# Side-chain edits in a minibinder against a Streptomyces pyridoxamine 5'-phosphate oxidase family protein

Target sequence: MSRATVELPAGTRAFLTSPRTATLTTLRPDGTPHVTPVHFTFDATTGLVRVTTRAAARKARNVSAGGPAARVALCQADGFRWVTLEGRAAVTDDPACLAEAVRRYTARYRTAPPTPLDLVVVEIAVDRVLSLNL

Starting minibinder, 66 residues: MNEAVAELVAKIKKATAKFKAVQASGKYSDEEKAAYARLFVVQVKHNVNFYLDTEEKKKEFQEWLQ

The two are predicted to dock like this:
């Protein structure tokens, strides 16, 4: 059985084009949640969310510690409208992935992200979408 | 050596080694190598500016470069 890529309703896709700050929830090794604001990009063609961060950041370490089973949630909200994108996450420092994340970030937010020497990308393969008022 | 300057030097050495390995690798296209080279330059500039926030630190770093 093959799975289709996540299909987003038109209202949800339109909402996600707005370059807002979202929250990203990751789990610490002890299972407690870590939640911080992030900038992100979402590629509807592949279902992939990208979050640039530092390798030493708690969110990156949480995802790395969770291994292949690491699940995360990213929520963009505006008043009563919101969408949560959930999926499995991994951290990469692959040069091609870094360059692609920076390009997409710049396109969405109209400015380059911070690019520390230990820059990594948290890539989230979205497999579940929750939303309201979109 | 100032602690911030020592940290920057260590980070630049590590990043330069990775950069050289990527450029020598057969894993990446010429376009991917060029994109990474542009990113590497921006990364180094950003970190130099972040860590070298006094003239004393800048002088110490310049001495290391020579």

The target is a pyridoxamine 5'-phosphate oxidase family protein from an unclassified Streptomyces. One part of the site comprises the acidic loop residues Asp93 and Asp94 and a helix bearing Pro95, Ala96, Leu98, Ala99 and Val102. The other is a loop of Pro114, Thr115, Pro116, Leu117 and Asp118, leading into a strand at Leu119.

All structures and effects described here are predictions from a model, untested by experiment. Each mutant is compared with the parent, the best design up to that point. The first parent is the starting design, which cannot be placed on the target with confidence.

1. The first mutant has isoleucine in place of Val42, in the binder's second helix, where the valine has no assignable contacts. Predicted affinity is essentially unchanged, and the parent stays. The mutant also lacks a reliable placement, so a little more hydrophobic bulk here seems to settle nothing.

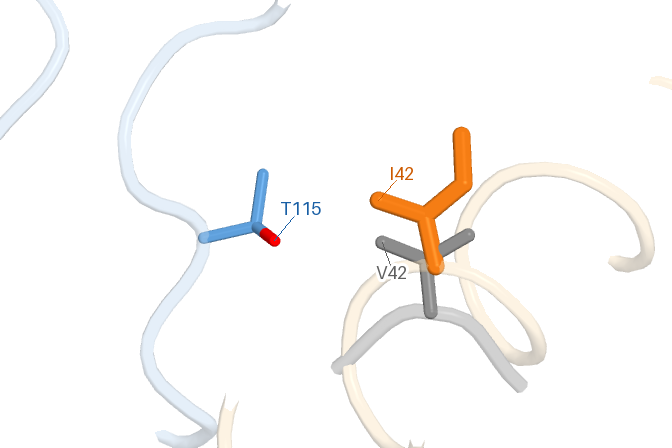
Isoleucine (orange) in place of binder Val42 (gray), with target Thr115 (blue). Throughout, dashed lines are the polar contacts of just the one model drawn; the text goes by what most predictions agree on, which may be fewer bonds.

2. Glutamate in place of Ala15 puts a longer, charged side chain on the binder's first helix, again with no known contacts to start from. The edit is predicted to weaken binding and is dropped. The complex remains ill defined, so no contact explains the loss.

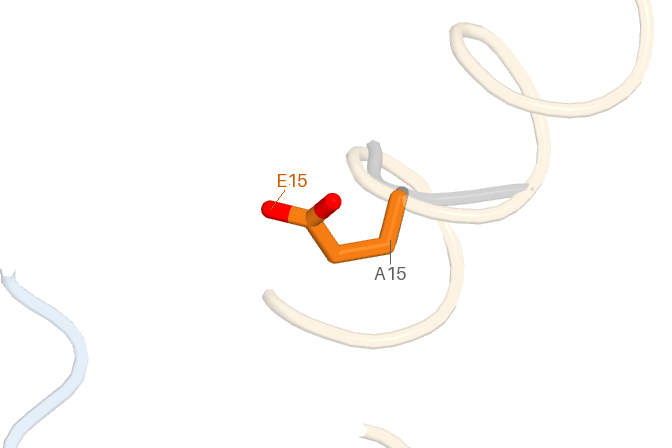
Glutamate in place of binder Ala15, with the parent overlaid on the mutant's pose.

3. Glycine in place of Ala15 removes the methyl group at the same binder position. Predicted affinity increases, and this mutant becomes the parent. The binder now takes a defined position, with Gly15 just grazing target Leu117. Losing the methyl may let the helix sit closer, although so faint a contact cannot establish the cause.

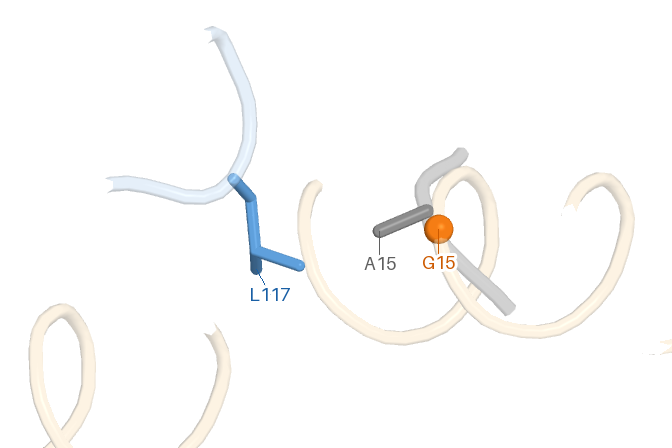
Glycine in place of binder Ala15, with target Leu117.

4. Phenylalanine in place of Lys18 alters a first-helix residue that forms a salt bridge with target Asp93, hydrogen-bonds to its backbone and rests against Pro95. The edit is predicted to destabilize the complex greatly, and lysine stays. No reliable binding position remains, probably because an aromatic ring can supply neither the charge nor the hydrogen bond.

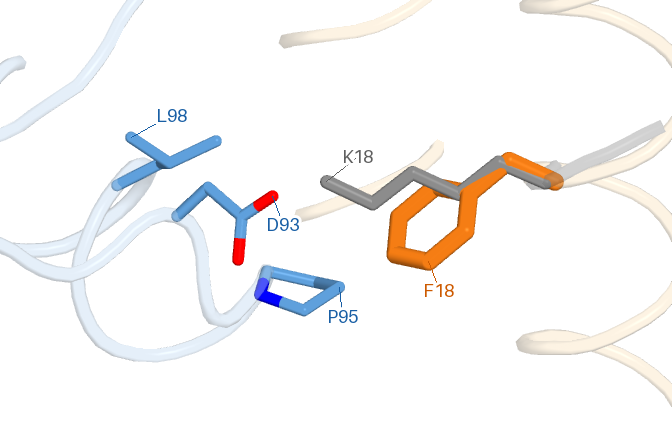
Phenylalanine in place of binder Lys18, overlaid on the parent's pose, with target Asp93, Pro95 and Leu98.

5. Next comes aspartate in place of Asn47, a second-helix residue that lies against target Leu117 and hydrogen-bonds to its backbone. The result is a large predicted gain, and the edit joins Gly15 in the parent. Asp47 keeps both interactions and adds contact with target Pro116. A carboxylate of nearly the same shape may accept the backbone hydrogen bond more strongly. Nearby target Arg54 could also favor the negative charge, though no salt bridge is modelled.

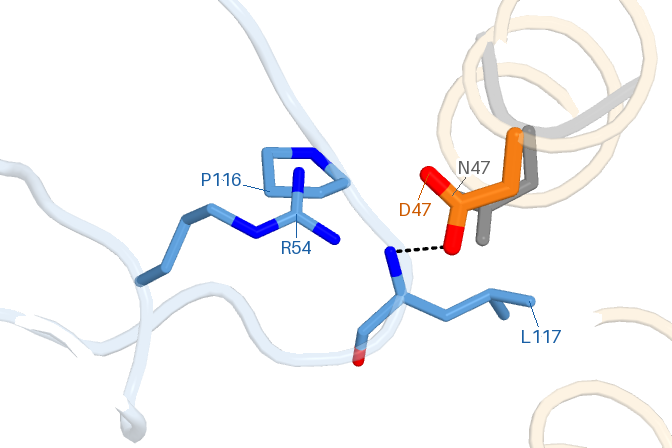
Aspartate in place of binder Asn47, with target Arg54, Pro116 and Leu117.

6. Isoleucine in place of Lys18 puts a branched hydrocarbon where the binder pairs with target Asp93 and touches Pro95. Predicted affinity decreases sharply, and the edit is discarded. The mutant cannot be placed reliably, which suggests that nonpolar contact with the proline is no substitute for lysine's polar bonds.

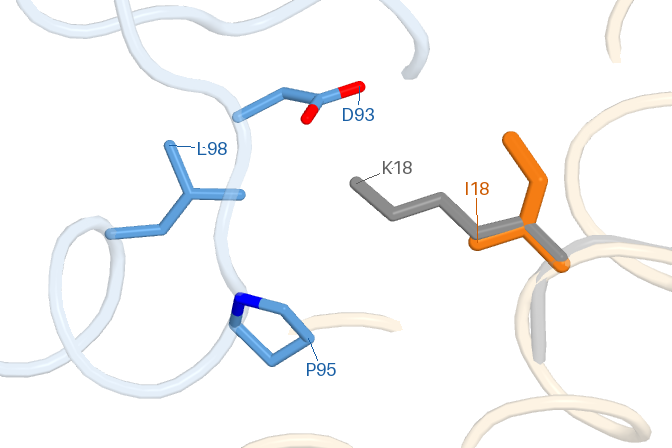
Isoleucine in place of binder Lys18, overlaid on the parent's pose, with target Asp93, Pro95 and Leu98.

7. Phenylalanine in place of Lys11 changes a first-helix residue that forms a salt bridge with target Asp118 but also lies near the like charge of target Arg54. Predicted binding is about the same, so the parent is kept. The ring lies against target Leu117 and Asp118. New packing and relief of repulsion may roughly repay the lost salt bridge.

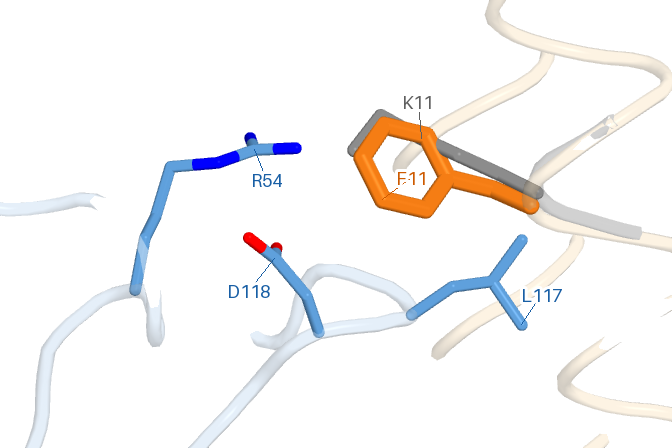
Phenylalanine in place of binder Lys11, with target Arg54, Leu117 and Asp118.

8. This mutant carries lysine in place of Gln43. The glutamine, on the binder's second helix, fits against target Thr115, Pro116 and Leu117 and hydrogen-bonds to the Pro116 backbone. The edit is expected to reduce affinity greatly and is not kept. The binding position becomes uncertain, perhaps because a long, charged amine cannot reproduce the fit of a neutral, planar amide.

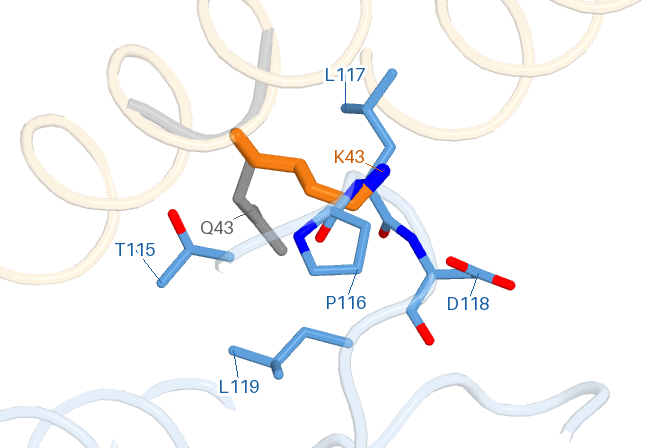
Lysine in place of binder Gln43, overlaid on the parent's pose, with target Thr115 through Leu119.

9. Leucine in place of Asp47 offers a similar shape without polarity, where the binder touches target Pro116 and Leu117 and bonds to the Leu117 backbone. A large predicted loss follows, and aspartate stays. The complex has no dependable arrangement, plausibly because leucine leaves that backbone without a hydrogen-bond partner.

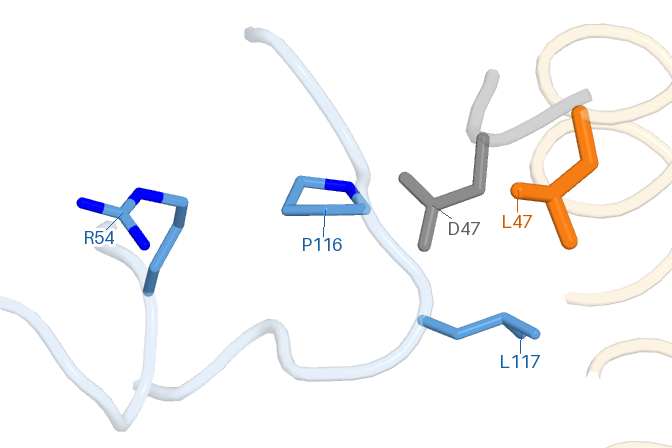
Leucine in place of binder Asp47, with target Arg54, Pro116 and Leu117.

10. Tyrosine in place of Asp47 brings a ring and a hydroxyl to the same contact with target Pro116 and Leu117. It is predicted to weaken binding severely and is set aside. The binder loses its defined position. Tyrosine can form hydrogen bonds, but its hydroxyl probably lies too far out to replace the short carboxylate.

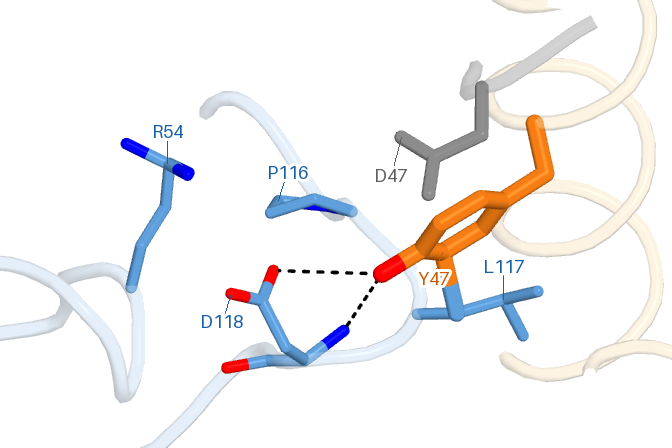
Tyrosine in place of binder Asp47, with target Arg54, Pro116, Leu117 and Asp118.

11. Tyrosine in place of Lys11 returns to the binder lysine that pairs with target Asp118 near Arg54. Predicted affinity hardly moves, and the parent stays. Like phenylalanine, tyrosine rests against target Leu117 and Asp118, suggesting the same even trade, with no evident benefit from the hydroxyl.

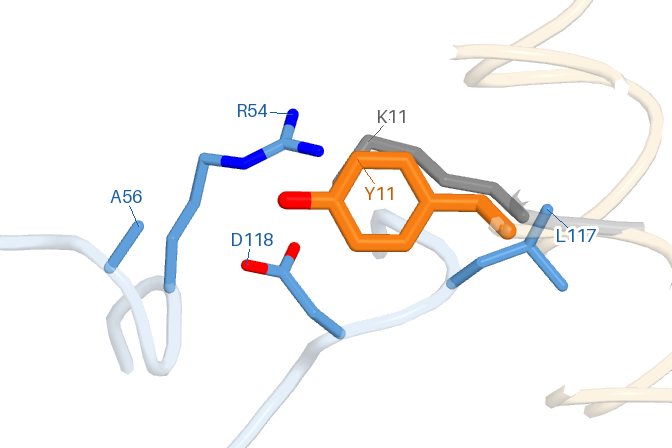
Tyrosine in place of binder Lys11, with target Arg54, Ala56, Leu117 and Asp118.

12. Asparagine in place of Gln43 keeps the amide on a side chain one carbon shorter, where the binder meets target Thr115 through Leu117 and bonds to the Pro116 backbone. The edit is predicted to destabilize the complex greatly, so glutamine remains. No trustworthy placement emerges. Together with the lysine mutant, this suggests that both the amide and its reach matter.

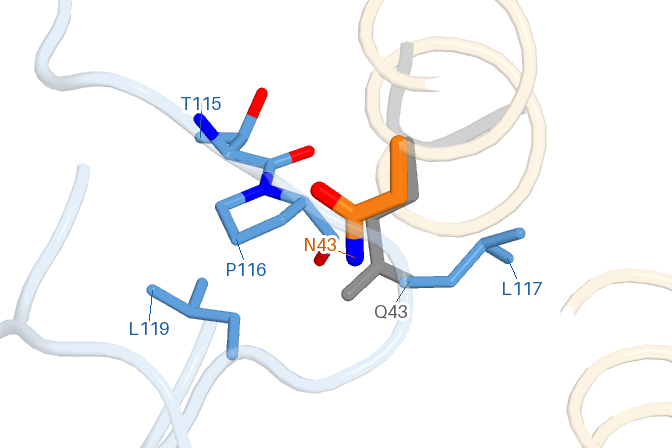
Asparagine in place of binder Gln43, overlaid on the parent's pose, with target Thr115, Pro116, Leu117 and Leu119.

13. Histidine in place of Asp47 sets a polar ring where the binder's carboxylate meets target Pro116 and the Leu117 backbone. Predicted affinity decreases steeply, and the edit is dropped. The mutant has no settled position. Histidine is bulkier and lacks the negative charge, and either difference could be responsible.

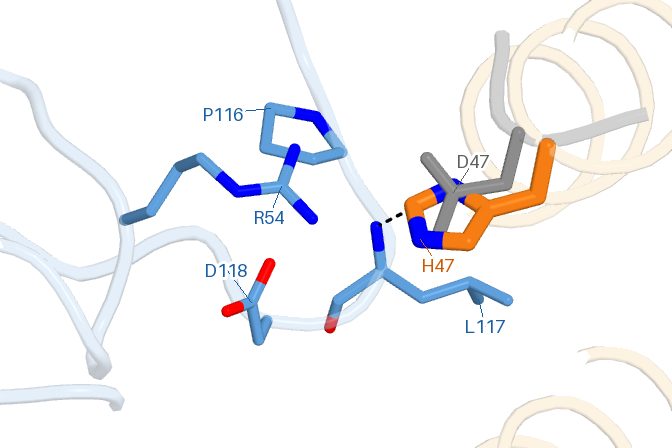
Histidine in place of binder Asp47, with target Arg54, Pro116, Leu117 and Asp118.

14. Isoleucine in place of Tyr36 changes a second-helix residue that lies against target Pro95. The predicted loss is large, and tyrosine is retained. The binder can no longer be positioned with confidence. Aromatic rings often stack well on proline, and a shorter, branched side chain probably cannot provide that surface.

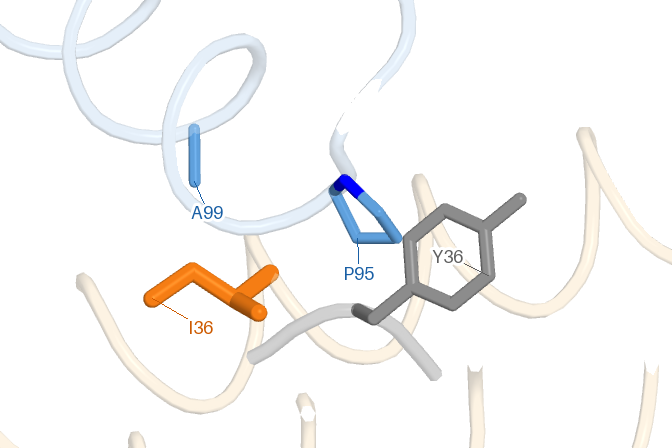
Isoleucine in place of binder Tyr36, with target Pro95 and Ala99.

15. Asparagine in place of Val44 makes polar a second-helix residue that only brushes target Leu117. The edit is expected to reduce affinity greatly and is rejected. The placement becomes unreliable, which so slight a contact does not explain. Valine may support the binder's own hydrophobic packing, and asparagine is also a poor helix former.

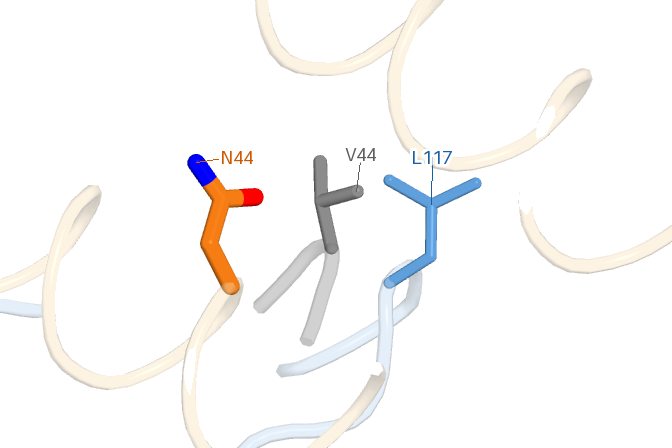
Asparagine in place of binder Val44, with target Leu117.

16. Lysine in place of Tyr28 alters the loop between the binder's helices, where tyrosine hydrogen-bonds to target Asp94 and leans on Pro95. It is predicted to weaken binding greatly, and the parent stands. No well-defined complex results. Although lysine could pair with an aspartate, it probably cannot replace a rigid ring that covers the proline while positioning a hydroxyl.

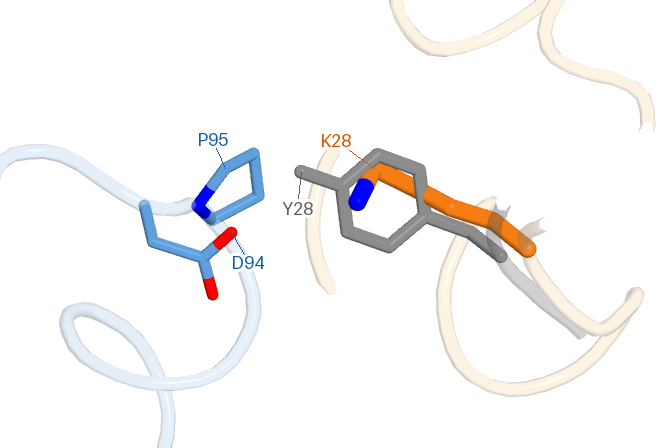
Lysine in place of binder Tyr28, overlaid on the parent's pose, with target Asp94 and Pro95.

17. Phenylalanine in place of Lys18 recurs, now in a binder carrying Asp47, with the lysine still bonded to target Asp93 and touching Pro95. Again the predicted loss is large, and lysine stays. The placement is uncertain, so the gain at position 47 apparently cannot make up for losing the bonds to Asp93.

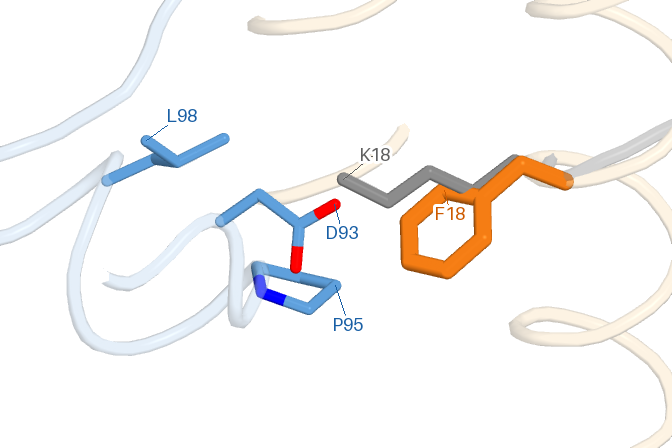
Phenylalanine in place of binder Lys18, overlaid on the parent's pose, with target Asp93, Pro95 and Leu98.

18. Alanine in place of Val42 trims a binder side chain that makes only glancing contact with target Thr115. The edit is predicted to strengthen binding and is carried forward. Alanine touches Thr115 just as lightly, but packing appears elsewhere: binder Lys11, Tyr28 and Leu39 now meet target Leu117, Ala96 and Leu119, respectively. A smaller residue that favors helices may let the whole binder settle better, whereas isoleucine, branched like valine, made no clear difference in the starting design.

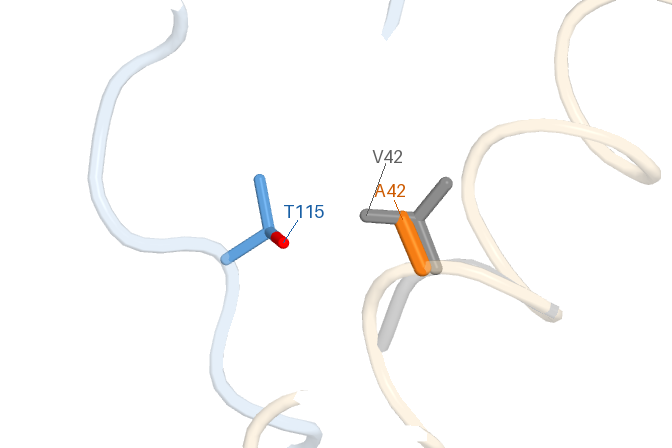
Alanine in place of binder Val42, with target Thr115.

19. Leucine in place of Ala35 enlarges a second-helix residue that just reaches target Ala99. Predicted affinity decreases greatly, and alanine is kept. Leucine still only skims Ala99, while binder Leu39 loses its contact with target Leu119. The added bulk may shift the helix without providing useful packing of its own.

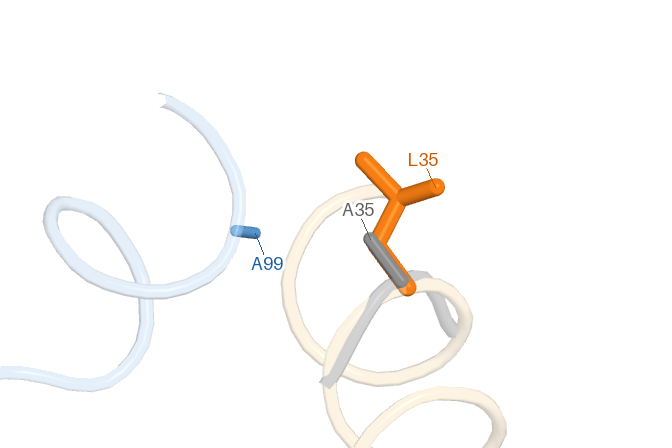
Leucine in place of binder Ala35, with target Ala99.

The best design is mutant 18, with glycine in place of Ala15, alanine in place of Val42 and aspartate in place of Asn47. It shows a large predicted gain over the start, and its interface is modelled with confidence.

Final sequence: MNEAVAELVAKIKKGTAKFKAVQASGKYSDEEKAAYARLFVAQVKHDVNFYLDTEEKKKEFQEWLQ

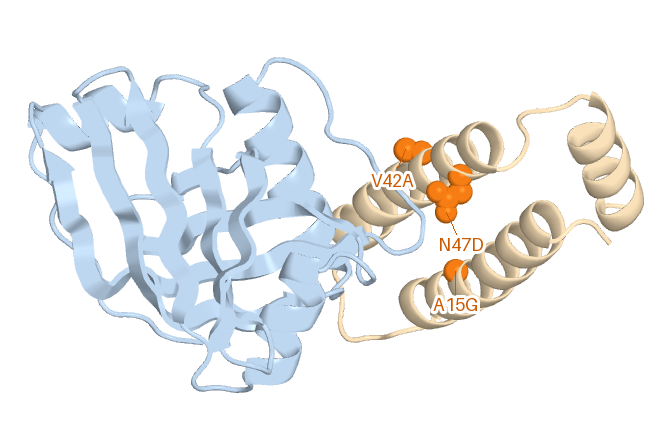
The final complex, with the target in pale blue, the binder in pale orange and the side chains that differ from the start as orange spheres.

The predictions favor a binder that holds both parts of the site. Around target Pro95, they favor lysine at binder position 18 to pair with Asp93, tyrosine at 28 to bond to Asp94 and cover the proline, and another aromatic ring at 36. Along the target loop at Pro116 and Leu117, they favor polar side chains sized to reach the backbone: glutamine at 43 and aspartate at 47. Binder Val22, Glu32, Leu39, Phe40 and His46 add packing, although no mutant tests them.

At the margins, the predictions favor small residues, namely glycine at binder position 15 and alanine at 35 and 42, along with the nonpolar valine at 44. Position 11 accepts lysine, phenylalanine or tyrosine about equally. They disfavor hydrophobic residues at 18, lysine at 28, isoleucine at 36, a shorter or positively charged side chain at 43, and nonpolar or bulky residues at 47. Light contact does not make a position free to change, since glutamate at 15, leucine at 35 and asparagine at 44 all bring predicted losses.